# Designing a minibinder against a putative dihydropteridine reductase

The target is a putative dihydropteridine reductase from Flavobacteriaceae.

Target sequence: MNKYIENLHWRYATKNFNPEKQVSKDDLETLLEAIRLSASSYGLQPYEVMVIEDPKVRAKLKPAAFGQPQITDSSCLLVFAFNTNVDEHYLEEFIKNNSETRNKPVEDFQDLKEMIQNSVLTFTEEAKHNWASRQVYIALGNLLSAAADLKIDVCPMEGFNSAEFDELLDLKSKNLKSVTLATVGYRSETDQLKDALKVRKSKEELFTRI

Starting binder sequence: SEEEELEEFIEEIRELMEEIGVDPDFAAEAIRELAEQGFTVEQLREMFELLLEFAGGDPEKFREALAKMVYPQ

Backbone model:
């Protein structure tokens, strides 16, 4: 069986972490780079990720995640938040970044700029937020695979009070809204889910061959 | 015993769920699942108190949050 697929079998949504076993700084930086290199619509990356290692901050957040222990018992809490300010200014900064990265004048990106102006920038606020949230989940998926490759446990989470997270982290002042969490660390020997069979749709149900 | 404590907690929660309009069987199954995952009754009590505070009496809000907490991806 392919090593990548073996690693996807190995991982699960770990809830009980070993607080005595910390993810190394180098491994955490590798996981953050995997997030940063994730694909997104137009390459816009309409999100930011709060990287929270400080035990005092995580202790304050834990009640807003309904007391779930992985918030504090993991090595690191990642908060994925979409940008609420995907507007003309955001687009100008994005085009500037393309120009600088590829060492080409901004005029070379005029078609890309107009395409975004005539699509994403015309969305209602709700549509824009839904679109941006979908981009976050591409990055989350990439994180899960990268962590599996390194034998690092990650728990993706939607069961939290996002409004309270936004308030506690002052995300509104940063033009951000939280949408999903990931806790990063190593499973506890007492975790019961490591032996649970994965439940997935059959190949026949999931894939239609044409 | 731990099993006796769990069943007493489940019955307590069942009565509360009937009062607020959440299916008591759904909540009972969620508690059993979390207990199988290794959570103690003390942890479950705290988690349910925080969920109830979050939901503010709204049964759909409670149900959705509980499901997202119990059945991760």
């Amino acid at each position: 069986m392919n090593k990548y697929i073996e690693n996807l079998h190995w991982r699960y949504a770990t809830k009980n972490f070993n607080p005595e076993k910390q993810v190394s700084k180098d491994d955490l930086e590798t996981l953050l780079e995997a997030i940063r290199l994730s694909a997104s619509s137009y390459g816009l990356q309409p999100y930011e990720v709060m990287v929270i290692e400080d035990p005092k901050v995580r202790a304050k957040l834990k009640p807003a995640a309904f007391g779930q222990p992985q918030i504090t018992d993991s090595s690191c809490l990642l908060v994925f938040a979409f940008n609420t300010n995907v507007d003309e200014h955001y687009l100008e900064e994005f085009i500037k970044n393309n120009s600088e990265t590829r060492n080409k004048p901004v005029e070379d990106f005029q078609d890309l700029k107009e395409m975004i102006q005539n699509s994403v920038l015309t969305f209602t606020e709700e549509a824009k937020h839904n679109w941006a949230s979908r981009q976050v989940y591409i990055a989350l998926g990439n994180l899960l695979s990268a962590a599996a490759d390194l034998k690092i446990d990650v728990c993706p989470m939607e069961g939290f009070n996002s409004a309270e997270f936004d308030e506690l982290l002052d995300l509104k002042s940063k033009n951000l809204k939280s949408v999903t969490l990931a806790t990063v660390g190593y499973r506890s020997e007492t975790d019961q889910l490591k032996d649970a069979l994965k439940v997935r749709k059959s190949k026949e149900e999931l894939f239609t061959r044409i | 015993s731990e099993e006796e404590e769990l069943e007493e907690f489940i019955e307590e929660i069942r009565e509360l769920m009937e009062e607020i309009g959440v299916d008591p069987d759904f909540a009972a199954e969620a508690i059993r699942e979390l207990a199988e995952q290794g959570f103690t009754v003390e942890q479950l009590r705290e988690m349910f108190e925080l969920l109830l505070e979050f939901a503010g009496g709204d049964p759909e809000k409670f149900r959705e949050a509980l499901a997202k907490m119990v059945y991760p991806q």

Every structure and outcome here comes from computation, and no affinity has been measured.

## F54Y

What does F54Y do to predicted affinity? It holds steady. The binder's F54, in helix 3, rests against the target's F66 and N161, and tyrosine does the same. The ring is preserved, and its added hydroxyl brings no evident benefit. The starting design remains the parent, the best design so far, on which each variant is built.

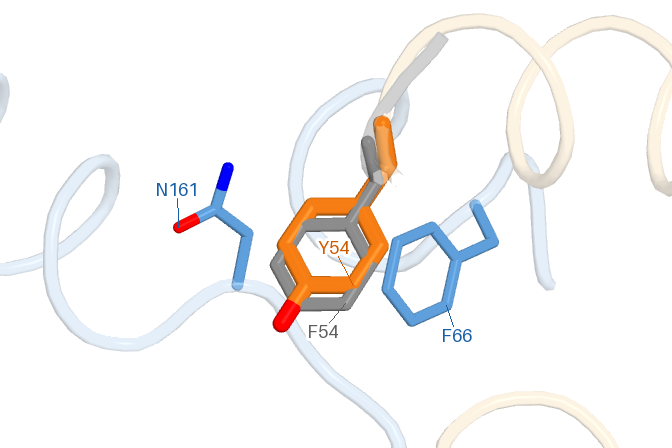
F54Y beside the target's F66 and N161, with the old side chain in gray, the new one in orange and target residues in blue. Only one of the repeated predictions is pictured each time, with dashes for its possible hydrogen bonds; the text goes by what most predictions agree on, which may be fewer bonds.

## M47N

Would the M47N variant lose its grip on the target? No, its predicted grip stays about the same. In helix 3, methionine only grazes the target's F66, G67 and Q68, whereas asparagine hydrogen-bonds to the F66 backbone. Meanwhile, the binder's Q37 and F39 lose their contacts with the target's K15, which may cancel the gain. The parent stays.

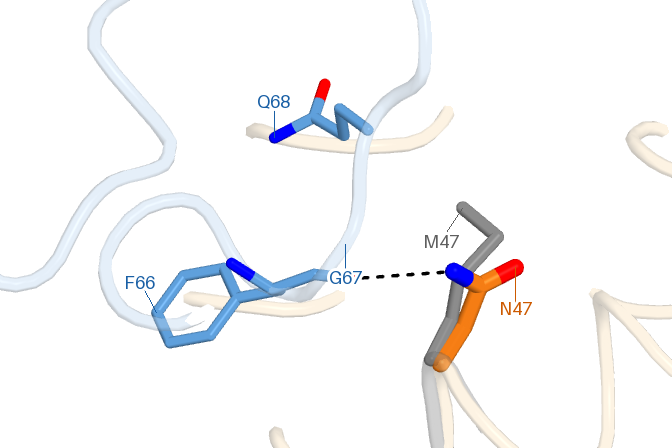
M47N with the target's F66, G67 and Q68.

## Q37N

Is the Q37N variant predicted to bind more strongly? No, it appears comparable. Q37, in helix 2, hydrogen-bonds to the target's K15, lies against K15 and L193, and makes a backbone hydrogen bond to N16. The shorter asparagine keeps only the L193 contact, so those polar links seem dispensable. The change is not kept.

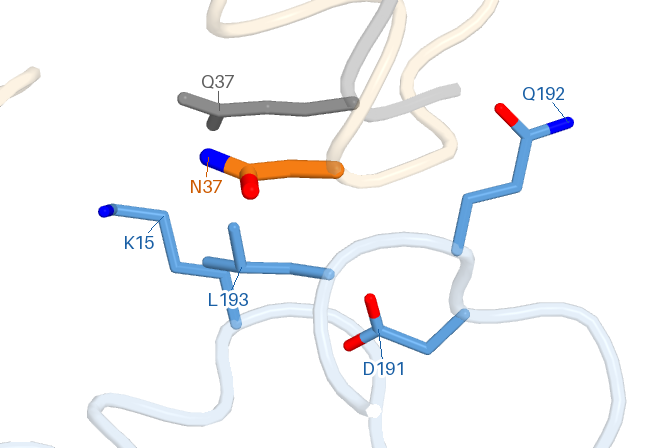
Q37N with the target's K15, D191, Q192 and L193.

## F54I

How would a binder carrying F54I fare against the parent? Far worse, by prediction. Phenylalanine lies against the target's F66 and N161, but with isoleucine the binder cannot be placed reliably on the target. Hydrophobicity alone seems insufficient here, and the change is rejected.

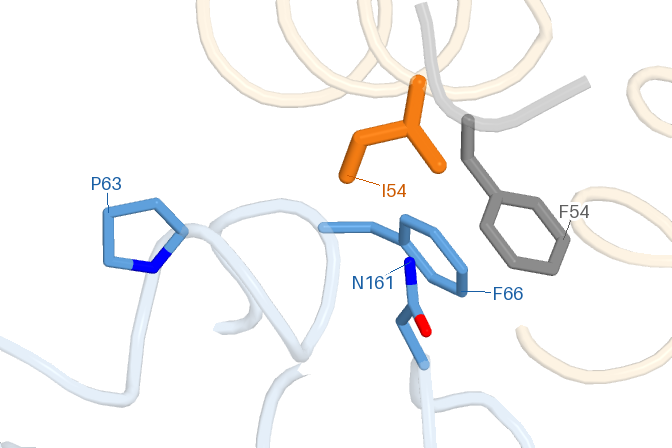
F54I with the target's P63, F66 and N161.

## V70A

Does V70A strengthen, weaken or preserve binding? It preserves it, by this estimate. V70, in helix 4, makes a backbone hydrogen bond to the target's K15, which alanine merely brushes. The binder's Q73 gains contact with the target's M157, perhaps in compensation. The parent keeps valine.

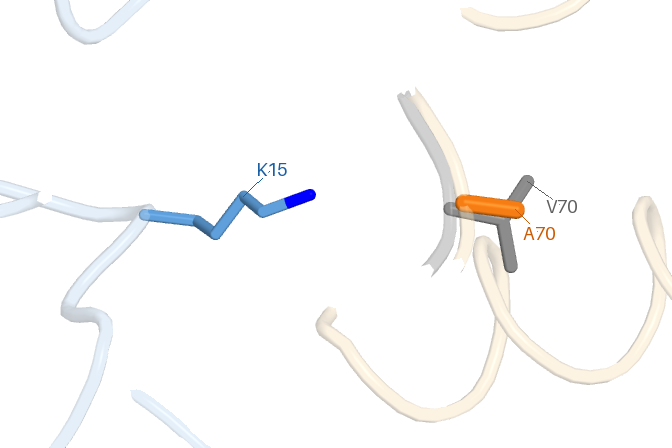
V70A beside the target's K15.

## Q37W

Does Q37W make a better binder? No, it is predicted to be much the same. Tryptophan spreads across the target's Y12, A13, T14, K15 and L193, and the binder's M47 settles against the target's G67. However, glutamine's hydrogen bonds disappear, as does the one from the binder's V70 to K15. Added surface may simply offset lost polar contacts, and the parent stands.

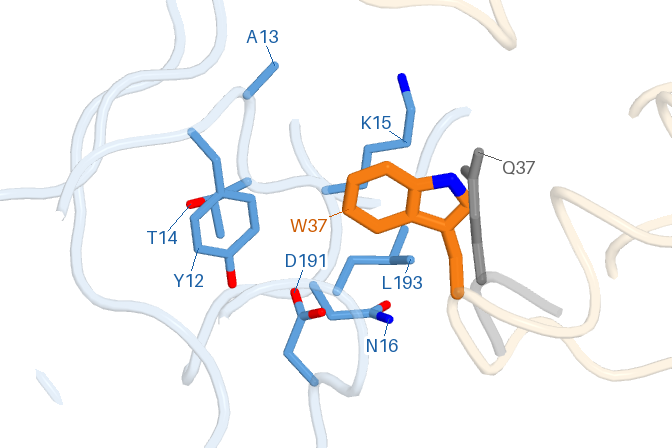
Q37W with the target's Y12 to N16, D191 and L193.

## F54V

How does predicted affinity respond to F54V? It falls sharply. The ring that meets the target's F66 and N161 is gone and, as with isoleucine, no dependable binding arrangement emerges. A short, branched side chain probably cannot replace that broad aromatic face. Phenylalanine stays.

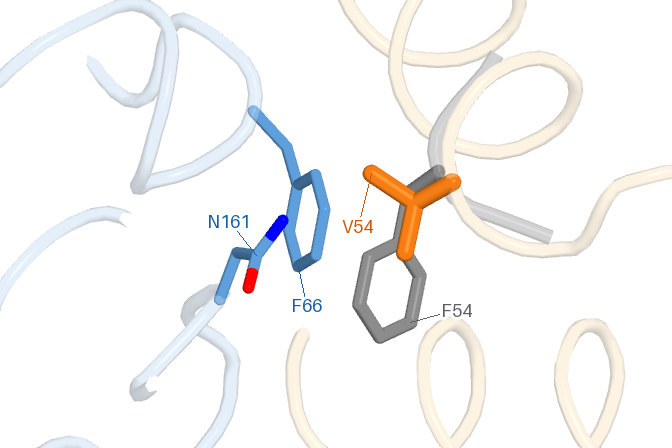
F54V with the target's F66 and N161.

## E36L

Would E36L loosen the binder's hold? No, the modelled hold is unchanged. In helix 2, glutamate only skims the target's Q192, and leucine makes no consistent contact. A hydrophobic side chain presumably offers little with nothing to rest against, and it is not adopted.

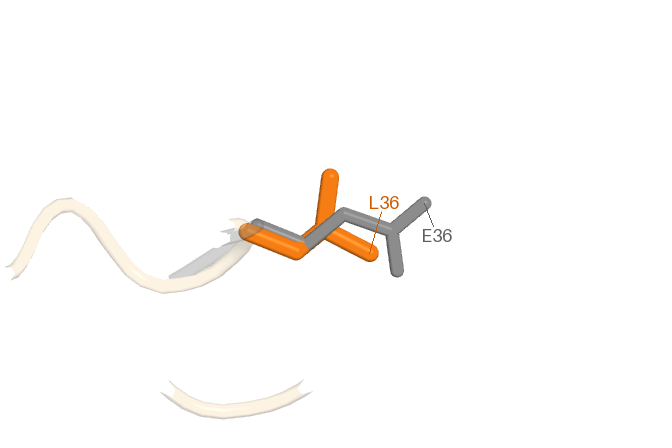
E36L, with no target residue close enough to be drawn.

## F39Y

Is the F39Y variant expected to bind more tightly? No, it looks similar to the parent. F39, in the loop after helix 2, touches the target's K15 and P69. Tyrosine retains only P69, suggesting that this side chain's contact with K15 matters little. The parent is unchanged.

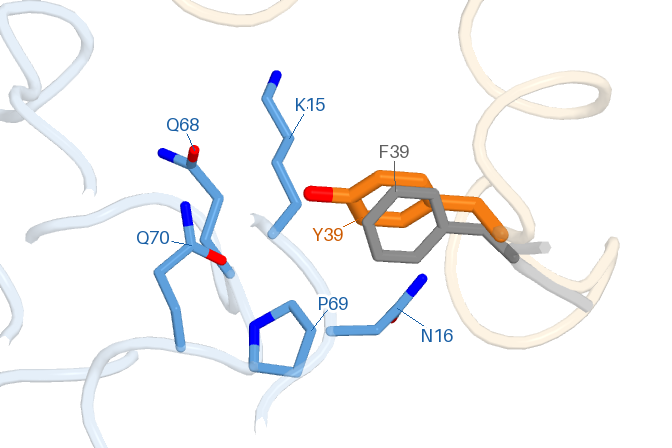
F39Y with the target's K15, N16, Q68, P69 and Q70.

## Q73I

With Q73I, how would the binder compare with its parent? It is predicted to do better. At the binder's C-terminus, glutamine lightly touches the target's A13, P156 and E158, while isoleucine packs against P156 and E158. A nonpolar side chain plausibly suits the proline ring and the carbon stem of glutamate. This variant becomes the parent.

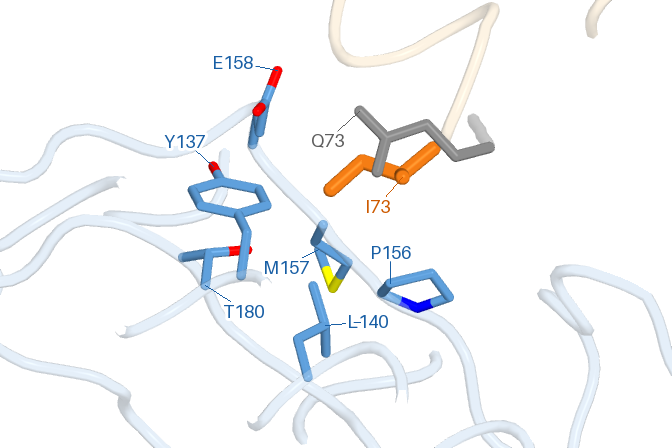
Q73I with the target's Y137, L140, P156, M157, E158 and T180.

## F39M/Q43N

Is binding strengthened, weakened or preserved by F39M/Q43N? Preserved, according to the prediction. In this parent F39 rests on the target's P69, which methionine only grazes. Position 43, in helix 3, makes no lasting target contact with either amide side chain. The separate effects are unknown, and the pair is set aside.

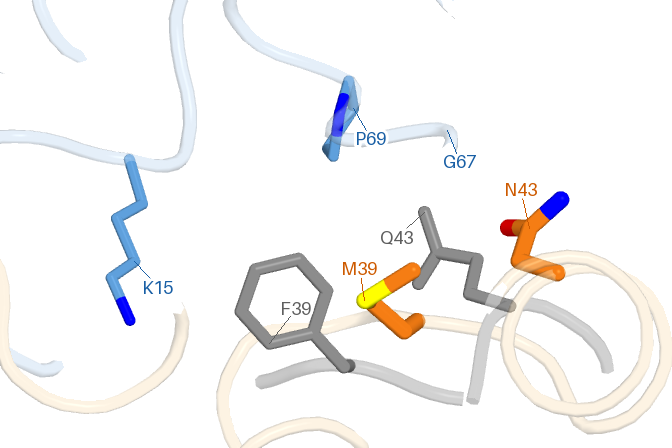
F39M/Q43N with the target's K15, G67 and P69.

## F54Y/M69I

Does F54Y/M69I improve the binder? Yes, the prediction says it does. Y54 keeps phenylalanine's contacts with the target's F66 and N161. In helix 4, I69, like methionine, lies against the target's F66 and Q68 and makes a backbone hydrogen bond to K15.

These unchanged contacts do not explain the gain. F54Y alone was neutral in an earlier parent, but M69I is never tested alone, so the credit belongs to the pair. Both changes are carried forward.

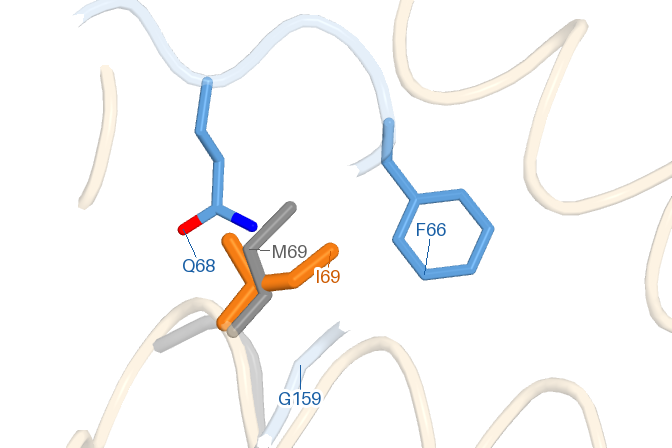
M69I with the target's F66, Q68 and G159.

## F39M

What happens to predicted affinity with F39M alone? It rises. Methionine lies against the target's P69, as phenylalanine did, while the binder's Q37 loses its backbone hydrogen bond to the target's N16. The contacts offer no clear reason for the improvement. The earlier neutral variant included Q43N and had a different parent, and either could account for the difference. M39 joins the parent.

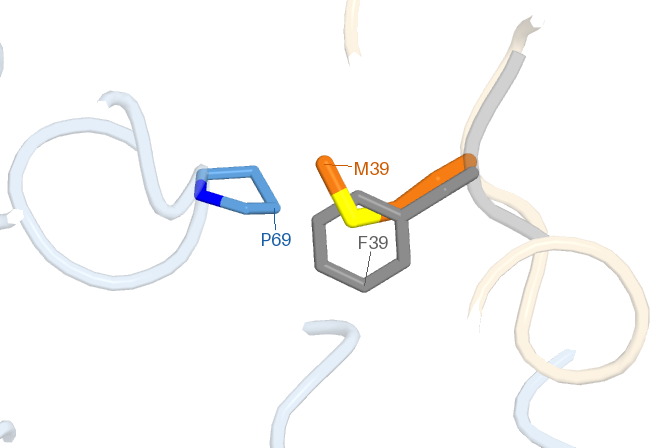
F39M beside the target's P69.

## A65V/P72I

Would the A65V/P72I variant lose grip? Yes, its grip is predicted to loosen. In helix 4, valine touches the target's F66 just as alanine did. In the binder's tail, P72 rests on the target's A13 and K15, whereas isoleucine moves to P156, M157 and E158. The binder's I73 loses the target's E158, although I69 gains G159.

Removing proline may unsettle a useful tail arrangement, but valine could also contribute to the loss. Neither change is kept.

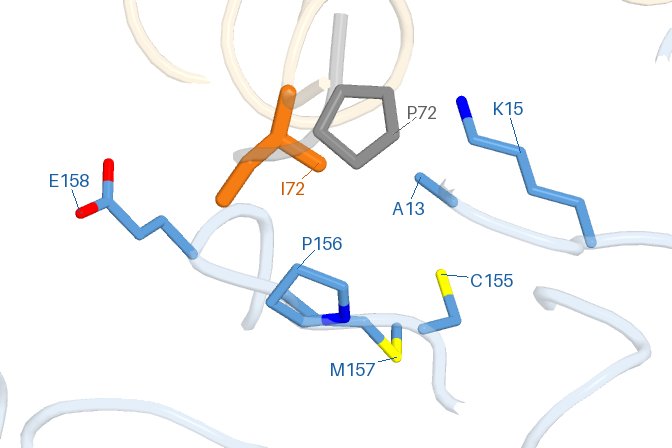
P72I with the target's A13, K15 and C155 to E158.

## Y54E

Is the Y54E variant predicted to bind more strongly? No, it appears to bind far more weakly. Tyrosine meets both F66 and N161 on the target, while glutamate reaches only F66. A charged carboxylate is probably a poor substitute for a ring beside that nonpolar surface. The parent retains tyrosine.

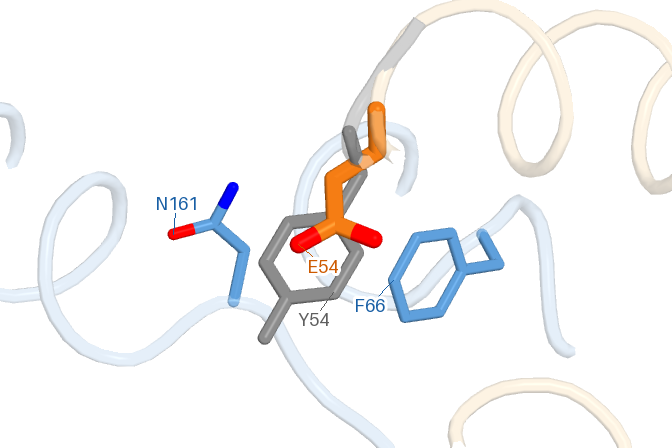
Y54E with the target's F66 and N161.

## I69V

Were the binder to carry I69V, how would it fare? Likely on par with the parent. Valine preserves the packing against the target's F66 and Q68 and the backbone hydrogen bond to K15. The binder's I73 also gains a hydrogen bond between its backbone and that of the target's P156. The smaller side chain seems adequate but brings no advantage, so I69 stays.

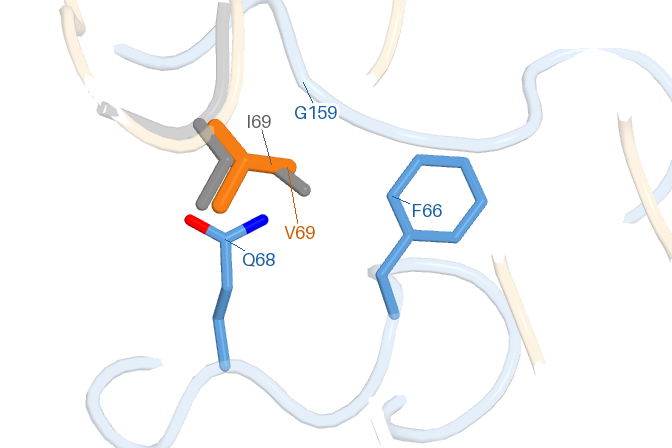
I69V with the target's F66, Q68 and G159.

## M47G/Y54S

Does M47G/Y54S strengthen, weaken or preserve binding? It weakens it greatly, by this estimate. M47 packs against the target's F66 in this parent, but glycine scarcely reaches it. S54 still touches F66 and hydrogen-bonds to the target's N161. Elsewhere, the binder's A65 loses F66, Q37 gains packing against the target's K15, and I73 forms a backbone hydrogen bond with the target's P156.

The new contacts apparently cannot repay the loss of bulk around F66, and glycine may also destabilize helix 3. The pair is rejected, with neither change singled out.

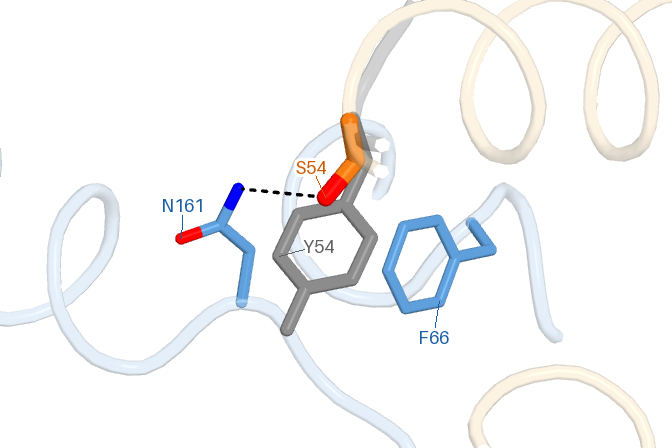
Y54S with the target's F66 and N161.

## L50A/Y54G

Does L50A/Y54G make a better binder? No, a far worse one in the prediction. L50, in helix 3, spans the target's P63 and F66, while alanine touches only F66. Glycine at 54 gives up tyrosine's contacts with F66 and N161. Together the changes probably strip away hydrophobic packing and may loosen the helix, though their shares cannot be separated. The parent stays.

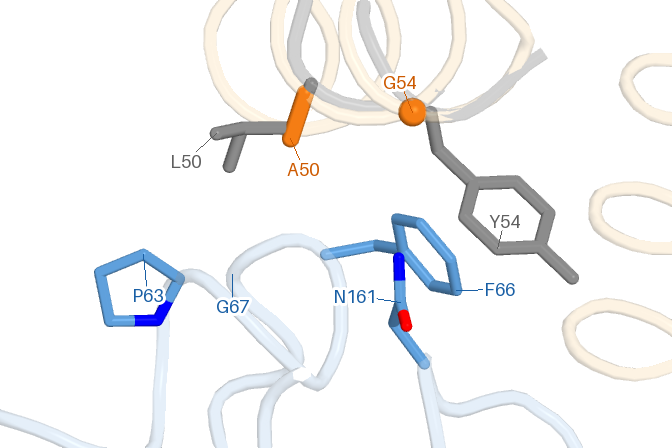
L50A/Y54G with the target's P63, F66, G67 and N161.

## What this target wants from a binder

The best design overall carries F39M/F54Y/M69I/Q73I. It is predicted to bind far better than the starting design, and its interface is modelled with confidence.

Final binder sequence: SEEEELEEFIEEIRELMEEIGVDPDFAAEAIRELAEQGMTVEQLREMFELLLEYAGGDPEKFREALAKIVYPI

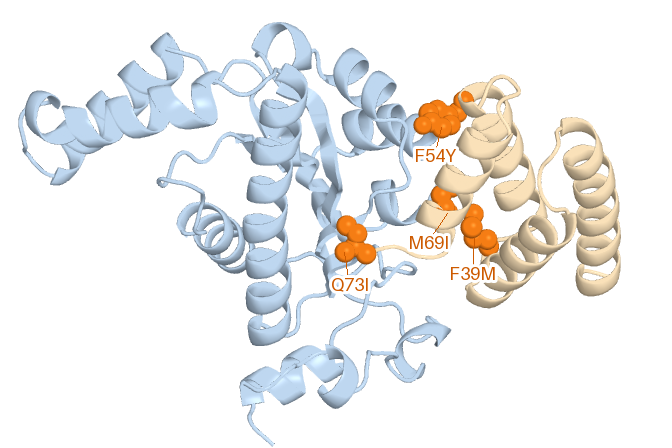
The final complex, with the target in pale blue, the binder in pale orange and side chains that differ from the start as orange spheres.

The predictions favor a largely nonpolar cradle around the target's F66, formed by the binder's M47, L50, L51, Y54, A65 and I69. The clearest preference is for an aromatic ring at binder position 54, where phenylalanine and tyrosine both serve. At 69, isoleucine and valine do about equally well.

Beyond that cradle, the predictions favor isoleucine over glutamine at binder position 73, against the target's P156 and E158, and methionine at 39, against the target's P69, at least in the final sequence. The binder's K68 also lies against E158, while Q37 and the backbone at 69 and 70 hydrogen-bond to the target's K15. Positions 36, 37 and 70 tolerate the substitutions tried.

The predictions argue against branched aliphatic or acidic replacements at 54, against shrinking it together with 47 or 50, and against combining A65V with P72I. They also give little reason to pursue extra contacts for their own sake, since neither a new hydrogen bond at 47 nor a broad ring at 37 improves modelled binding.